Designing a minibinder against an RpiR family transcriptional regulator

The target is an RpiR family transcriptional regulator from Bacillota, possibly a single domain of that protein.

Target sequence: MNENLTIIDLISEKHIVLRREVENRWADSEEEDISHTEALLLAKISMGKISLAEIARQANISRQAMFKCAKKLEERGYLVFVTNEHGNKYTELTLKGNDYCKRSQELKEELENKIADVLGKEQVKMLKELLNKNWI

Starting minibinder sequence: MTLQEARRELIAAANELYKEAKELRLSEDDLIPLAYILYMYGDESFDDFSDDNYESTFAAARRTAEDNDFSPELAERFLSALDRFEALLQQ

Computed backbone of the complex, before any changes:
Amino acid sequence: MNENLTIIDLISEKHIVLRREVENRWADSEEEDISHTEALLLAKISMGKISLAEIARQANISRQAMFKCAKKLEERGYLVFVTNEHGNKYTELTLKGNDYCKRSQELKEELENKIADVLGKEQVKMLKELLNKNWI
Amino acid sequence: MTLQEARRELIAAANELYKEAKELRLSEDDLIPLAYILYMYGDESFDDFSDDNYESTFAAARRTAEDNDFSPELAERFLSALDRFEALLQQ
């Protein structure tokens, strides 16, 4: 362990390594390329009804950038713009979008299992529990 | 009138105009500014608009309302609501 690095730097370094590994495995699956922002958008939509404006706020990107991202994903067939029964405007995943989210989740679970083979299942469970807590 | 009241009126007016825009089969270029307003300003739980560069989109939305064969009542309602909302944003 590098004792000079804070957890801020260690988390950042691990995020870069893990994101690259996910991207590499995704590329090997002969799937269409999905950017980090696109993946975040699709994941947020899959978790529930949330407006594009709120997703943009949570992701710390402009509304214009998020709207352009959503329009491109609609053109590629991953999502549609819809109105719910109360007149509110949202996005929903298509079958293609849902299939992406399922395959993306499966890939991440496979990688997590390999991490557990190295670190131990209990250590991964504890790490996930700590990451899910409010720290600040 | 509060910003949230102006937003609600703008969204109501934009919804009606958007429905007519689809009935008129307007181009995607004409629809996009209306859709932006509806999908990016339609969340009543969200009140921080300070980081949005809305001016070009609102101008495009005005052109859509002015340059097409909308019902005059719908176009006037939308244009008035947009003007009021934008004025409150600039305070």

All structures and binding outcomes described here are computed predictions, and none is a measurement.

Candidate 1. Y36F removes a hydroxyl from the binder's second helix. The starting design has no reliable pose, so Y36 has no assignable partners. Predicted affinity relative to the start stays level. F36 is modelled against the target's R63, Q64 and F67, but losing the hydroxyl brings no evident advantage. The starting design remains the incumbent, the best design so far.

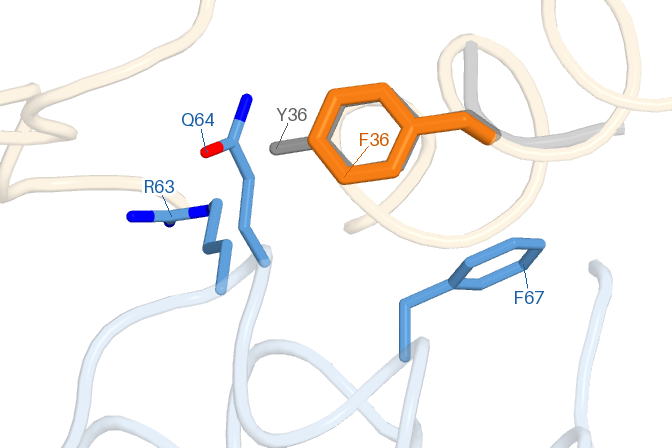
Y36F beside target R63, Q64 and F67, with the old side chain gray, the new one orange and the target's residues blue. Here and below, any dashes link polar atoms that lie close in one sampled model; the description keeps to bonds found in a majority of the models.

Candidate 2. F46N replaces an aromatic loop residue, whose contacts are likewise unknown, with a small amide. With this substitution, the prediction is much tighter binding. N46 rests against the target's A53 and hydrogen-bonds to its backbone, as well as to target E54 and R63. An amide both donates and accepts hydrogen bonds, which probably suits this polar patch better than a phenyl ring does. F46N is carried forward.

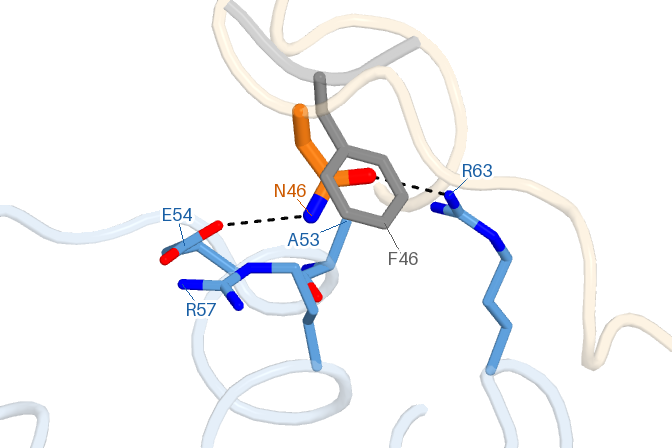
F46N with target A53, E54, R57 and R63.

Candidate 3. I32F+F49A alters a second-helix residue that touches the target's K71 and a loop residue that lies against target R63. The pair makes predicted binding much weaker, and no dependable pose remains. The larger ring at 32 may crowd the interface, or alanine at 49 may leave the arginine unsupported, but the effects cannot be separated. Neither substitution is kept.

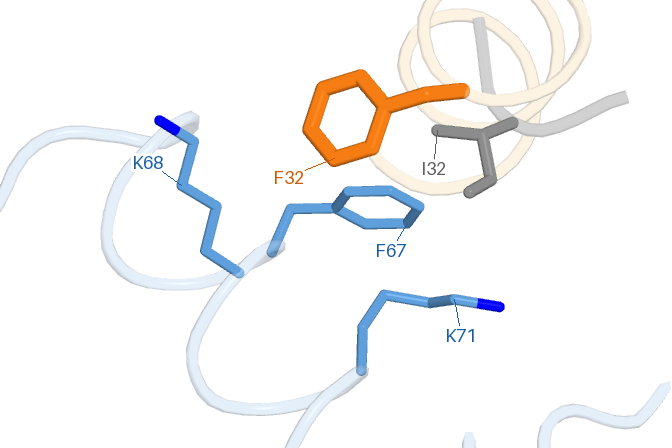
I32F with target F67, K68 and K71.

Candidate 4. Y39L+N53F changes the second helix and a loop. Binder Y39 nestles among the target's F81, K89 and Y90 and hydrogen-bonds to the backbone of V82, while the backbone of binder N53 bonds to target Q64. The combination is predicted to be strongly unfavorable for binding, and the model cannot place it with confidence. Leucine lacks tyrosine's flat ring and hydroxyl, a plausible cost, though phenylalanine in the polar loop may also be responsible. The incumbent stands.

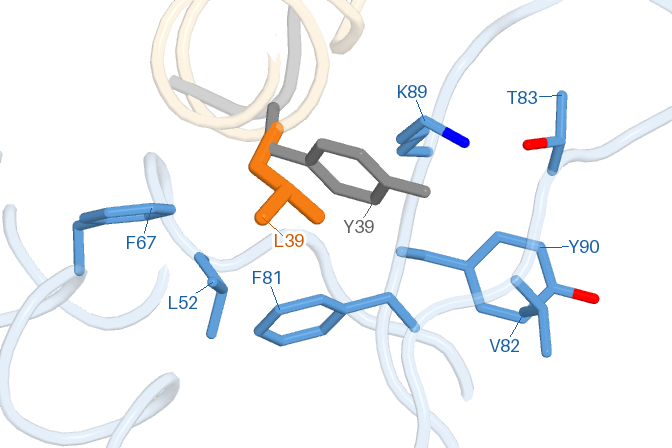
Y39L with target L52, F67, F81, V82, T83, K89 and Y90.

Candidate 5. In Y36F+T57Y, the outgoing Y36 touches the target's R63, Q64 and F67, and T57, on the binder's third helix, hydrogen-bonds to Q64. In the model, this variant looks like a better binder than the incumbent. F36 keeps the same partners, while Y57 trades the hydrogen bond for packing against Q64 and F67. Binder A35 also reaches F67, and binder D43 no longer lies near the like charge of target E54. Fuller burial of F67 may explain the gain. Y36F alone was neutral, which hints at Y57, but that comparison was made without N46. Both substitutions are kept.

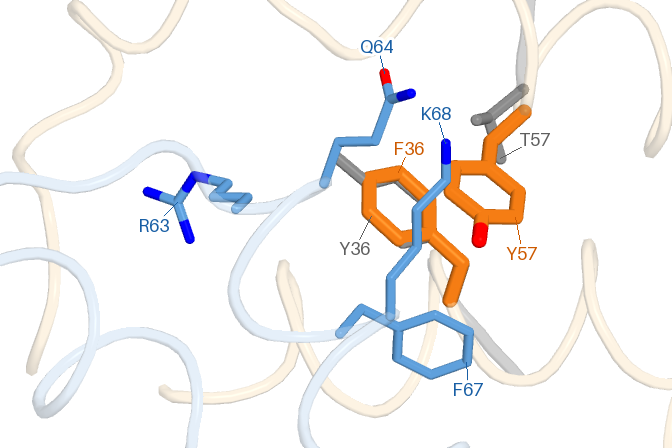
Y36F+T57Y with target R63, Q64, F67 and K68.

Candidate 6. L38E puts an acid in the second helix, where leucine leans on the target's K89. This candidate is predicted to bind far more weakly than the incumbent. E38 forms a salt bridge with K89, but the pose shifts. Binder D29 pairs with target K72, while binder N15 loses its hydrogen bond to K89 and binder E28 its salt bridge to target K71. The new ion pairs apparently fail to repay the loss of nonpolar packing and of the earlier arrangement. L38 stays.

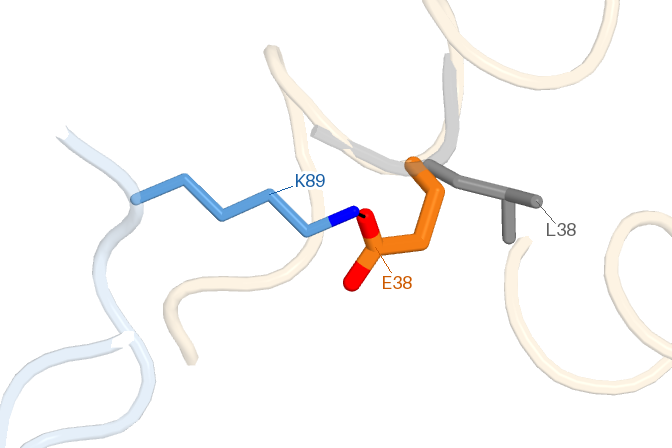
L38E beside target K89, with the old binder laid onto the new pose.

Candidate 7. F36V+S56T replaces the ring that meets the target's R63, Q64 and F67, along with a third-helix serine that only grazes Q64. Predicted affinity falls sharply, and the pose becomes uncertain. Valine probably cannot span the surface that the ring covers, although threonine, which also branches next to the backbone and is a poor helix former, may contribute. Both are discarded.

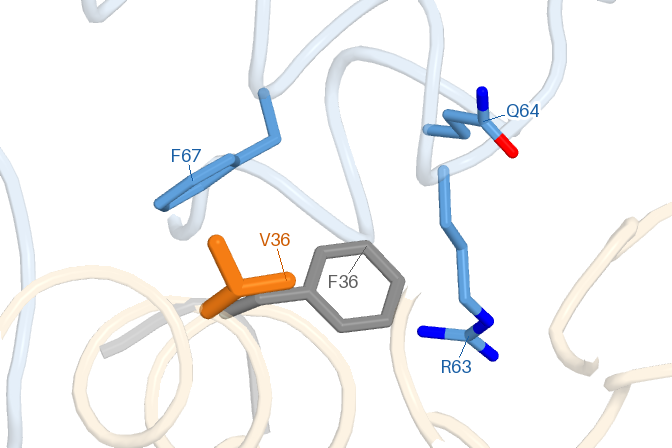
F36V with target R63, Q64 and F67, the variant laid onto the earlier design's pose.

Candidate 8. F36Y+N53G restores the hydroxyl to the ring facing the target's R63, Q64 and F67, and removes a loop side chain that touches target S62 and Q64. The model shows steady binding. Y36 retains all the ring's partners, whereas G53 only brushes Q64. Unless the effects cancel, either ring serves at 36 and the asparagine side chain adds little. The incumbent is unchanged.

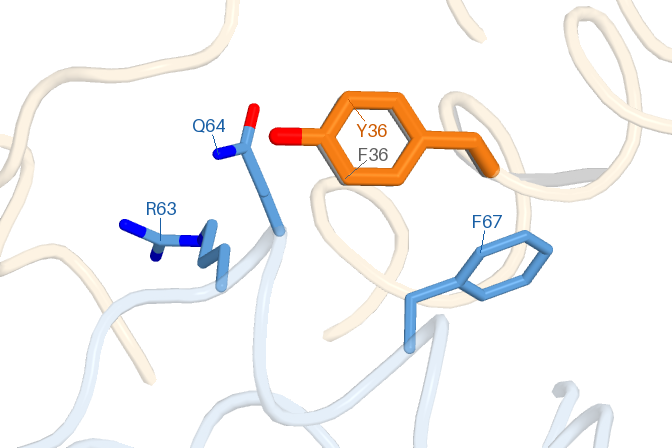
F36Y with target R63, Q64 and F67.

Candidate 9. Y41M exchanges a second-helix ring lying against the target's R63 for a flexible chain. The substitution makes predicted binding weaker. M41 hardly reaches R63, and binder N46 loses its hydrogen bond to target E54. Binder D43 gains contact with target A53, but like charges also approach, binder D43 to target E54 and binder R7 to target R63. The ring may hold the arginine and the neighboring loop in register. Y41 is retained.

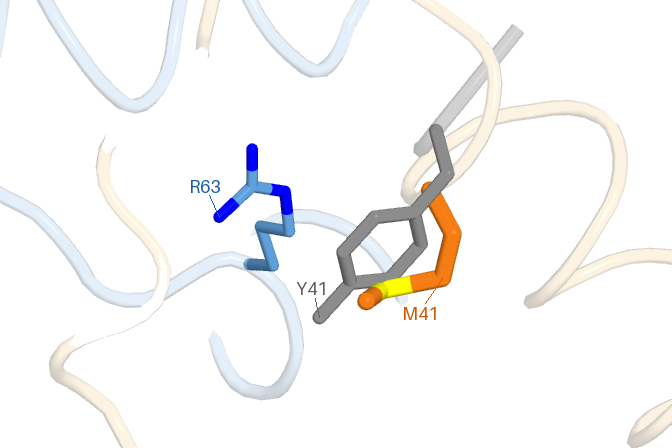
Y41M beside target R63.

Candidate 10. F36I, made alone, places a branched aliphatic side chain where phenylalanine contacts the target's R63, Q64 and F67. It is computed to be highly unfavorable for binding, leaving no trustworthy pose. Since tyrosine appears acceptable here and the valine-containing variant also fares badly, the site seems to need a flat aromatic ring, with hydrophobicity alone insufficient. F36 stays.

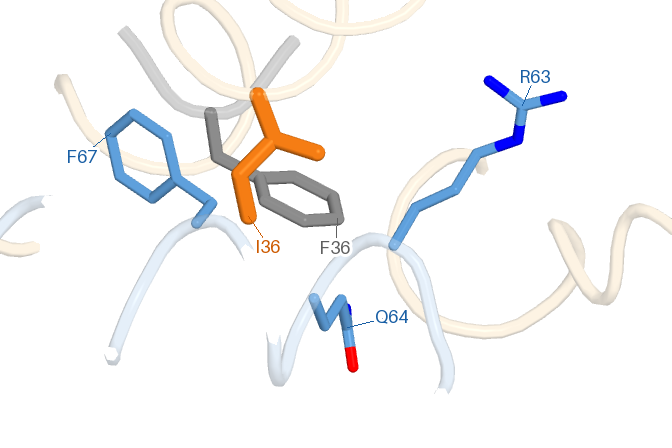
F36I with target R63, Q64 and F67.

Candidate 11. A35Q+N53Q lengthens two side chains. A35, in the second helix, touches the target's F67, and N53, in the loop, touches target S62 and Q64. The variant looks like a better binder than the incumbent in the prediction. Both glutamines keep these contacts and add hydrogen bonds, Q35 to target K71 and Q53 to S62. Their extra reach plausibly brings the amides to polar partners without sacrificing packing, though neither can be credited alone. The pair is carried forward.

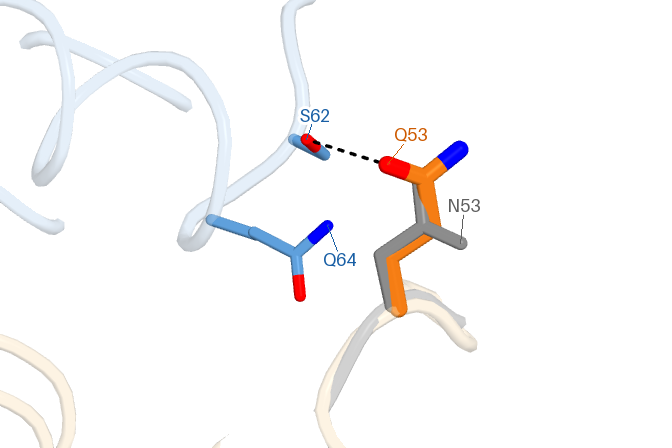
N53Q with target S62 and Q64.

Candidate 12. I32V trims a methyl group from a second-helix residue that now contacts the target's F67 and K71. This candidate is expected to bind about as strongly as the incumbent. V32 still meets F67 but no longer reaches K71, suggesting that this contact with the lysine is dispensable. With no gain, the substitution is not adopted.

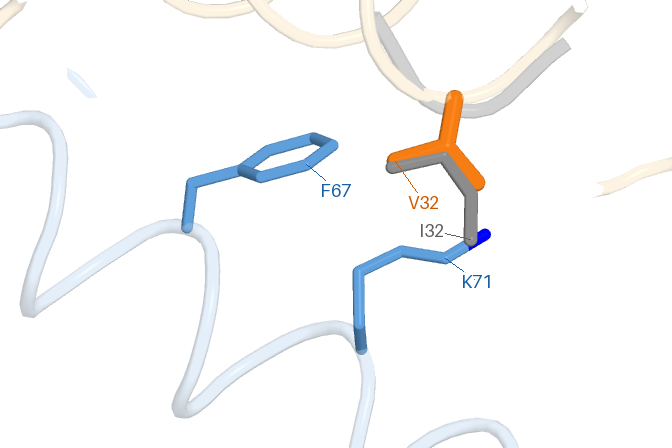
I32V with target F67 and K71.

Candidate 13. I32V+L38V shortens both the isoleucine beside the target's F67 and K71 and the leucine beside target K89. Predicted affinity stays level. V32 keeps F67 and V38 keeps K89. Binder Q35 gains packing with target K71 and F81, and binder D52 with target R63. Meanwhile binder D51 loses its contact with target S62 and its bond to the R63 backbone, and binder Q53 loses its bond to S62. These exchanges seem to balance, and the incumbent stands.

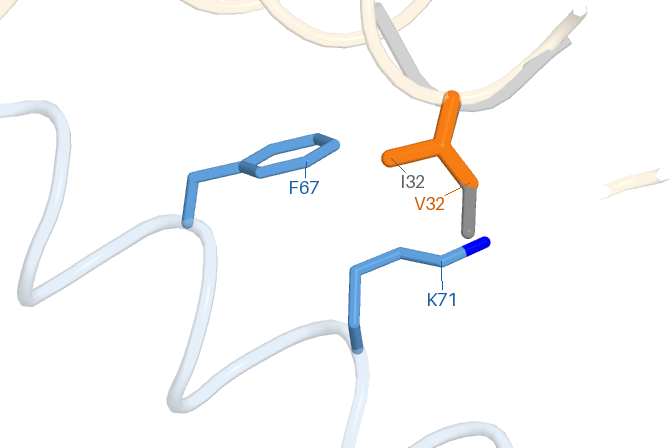
I32V, one of the paired substitutions, with target F67 and K71.

Candidate 14. L38V alone shortens the leucine resting on the target's K89. Modelled binding again holds steady. V38 preserves that contact, binder D51 and Q53 lose the same interactions as in the previous candidate, and binder D52 forms a salt bridge with target R63. Set beside L38E, this suggests that nonpolar character matters more than exact size at 38. The substitution is not kept.

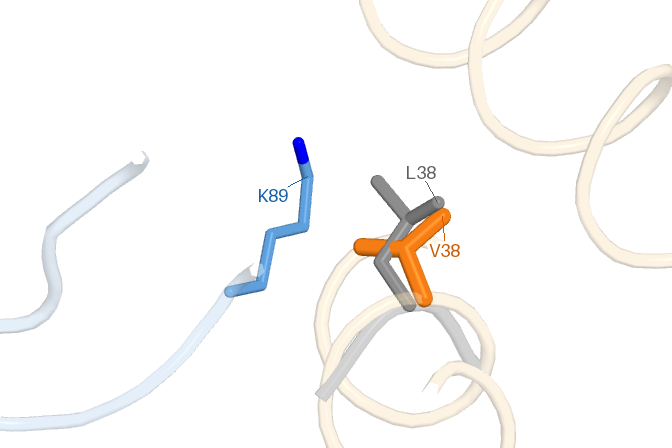
L38V beside target K89.

Candidate 15. S56Y+Y57E changes neighbors on the third helix. S56 skims the target's Q64, while Y57 lies across target Q64, F67 and K68. Together the substitutions make predicted binding much weaker. Y56 finds no consistent partner, and E57 instead forms a salt bridge with target R63. Binder Y41 and D51 also gain polar links to R63, but the backbone of binder M40 loses its bond to it, and binder I32 leaves target K71. Loss of aromatic cover at 57 is a likely cost, though it is not isolated. Both are rejected.

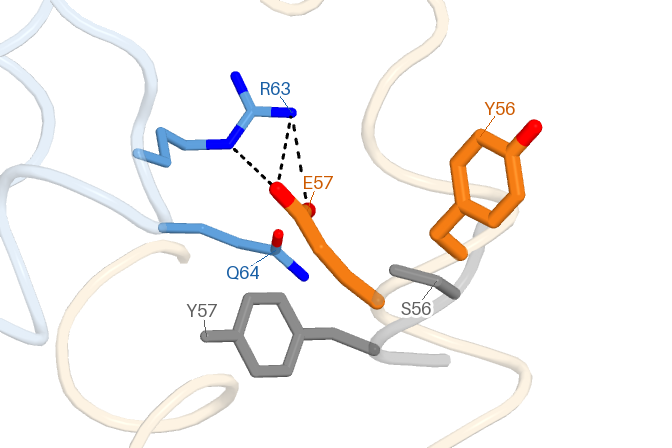
S56Y+Y57E with target R63 and Q64, the old binder laid onto the new pose.

Candidate 16. Y41Q puts an amide in place of the ring resting against the target's R63. It is predicted to be very unfavorable for binding. Q41 makes only glancing contact with target A53 and R63. Binder Y54 gains a hydrogen bond to R63, but binder F36 loses contact with R63 and Q64, and binder D43 loses its bond to target S51. As with methionine, a flexible chain seems unable to replace the ring's support of the surrounding interface. Y41 remains.

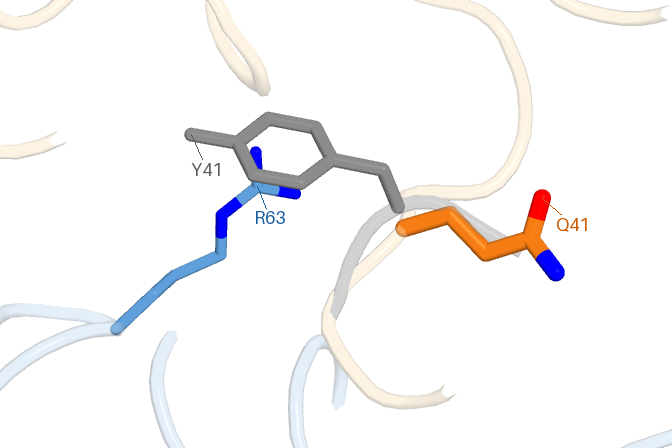
Y41Q beside target R63.

Candidate 17. Q35R introduces a positive charge where glutamine touches the target's F67 and hydrogen-bonds to target K71. By prediction, the variant looks like a worse binder than the incumbent. R35 keeps F67, reaches target F81 and forms a salt bridge with target E74, but the bond to K71 disappears. Arginine cannot accept a hydrogen bond from lysine and shares its charge, which may outweigh the added contacts. Q35 stays.

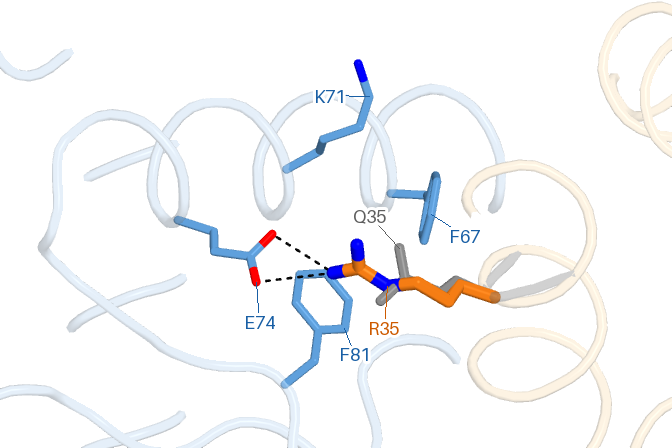
Q35R with target F67, K71, E74 and F81.

Candidate 18. M40Y+S56N alters the second and third helices. M40 sits among the target's L52, A53, R63, M66 and F67, with its backbone hydrogen-bonded to R63, while S56 lies at the fringe of target Q64. This candidate is computed to bind far more weakly than the incumbent and has no reliable pose. A rigid tyrosine may not fit the pocket that methionine fills. However, every variant altered at 56 fares badly, always alongside another substitution, so N56 cannot be excluded as a cause. Neither is kept.

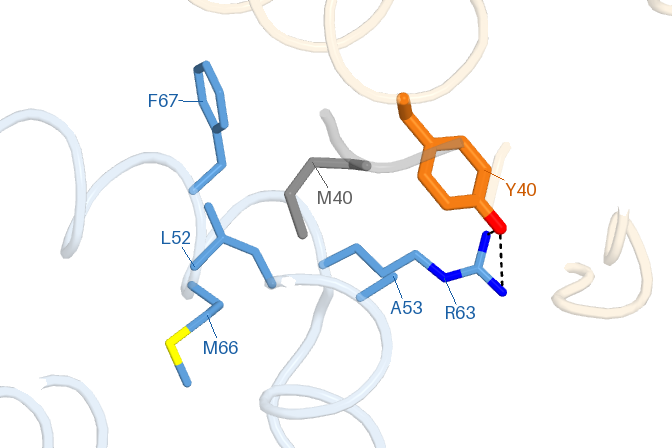
M40Y with target L52, A53, R63, M66 and F67.

The best design overall is candidate 11, which carries A35Q+Y36F+F46N+N53Q+T57Y. It has a confidently modelled interface and is predicted to bind far better than the start.

Final sequence: MTLQEARRELIAAANELYKEAKELRLSEDDLIPLQFILYMYGDESNDDFSDDQYESYFAAARRTAEDNDFSPELAERFLSALDRFEALLQQ

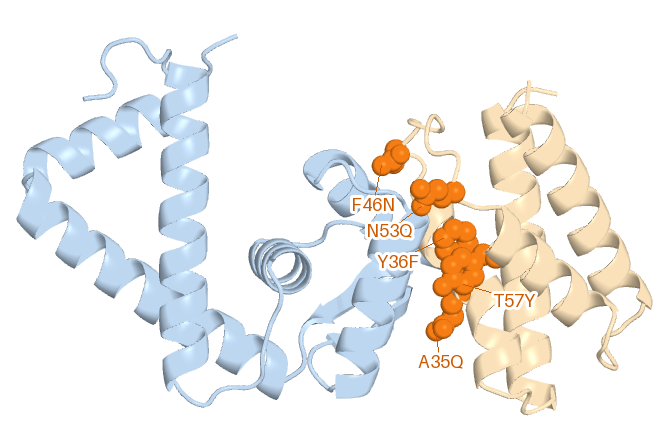
The final complex, with the target pale blue, the binder pale orange and side chains that differ from the start shown as orange spheres.

The predictions favor a binder that covers the target's helical R63, Q64 and F67 with aromatic rings and surrounds them with hydrogen bonds. The clearest preferences on the binder are phenylalanine or tyrosine at 36, tyrosine at 41 against R63, and asparagine at 46 for the target's A53 backbone, E54 and R63. Binder Y57 extends the cover over F67, and glutamines at 35 and 53 reach target K71 and S62, although these residues arrive in paired substitutions.

Binder M40 in its largely nonpolar pocket, Y39 against the target's strands and F49 beside R63 also appear worth preserving, with the caveat that none is changed alone. Positions 32 and 38 suit modest aliphatic side chains, and both accept valine.

The predictions disfavor branched aliphatic residues at 36, methionine or glutamine at 41, and charges that displace existing packing or hydrogen bonds. Glutamate at 38, glutamate at 57 (made together with S56Y) and arginine at 35 each form a salt bridge, yet each belongs to a variant predicted to bind more weakly.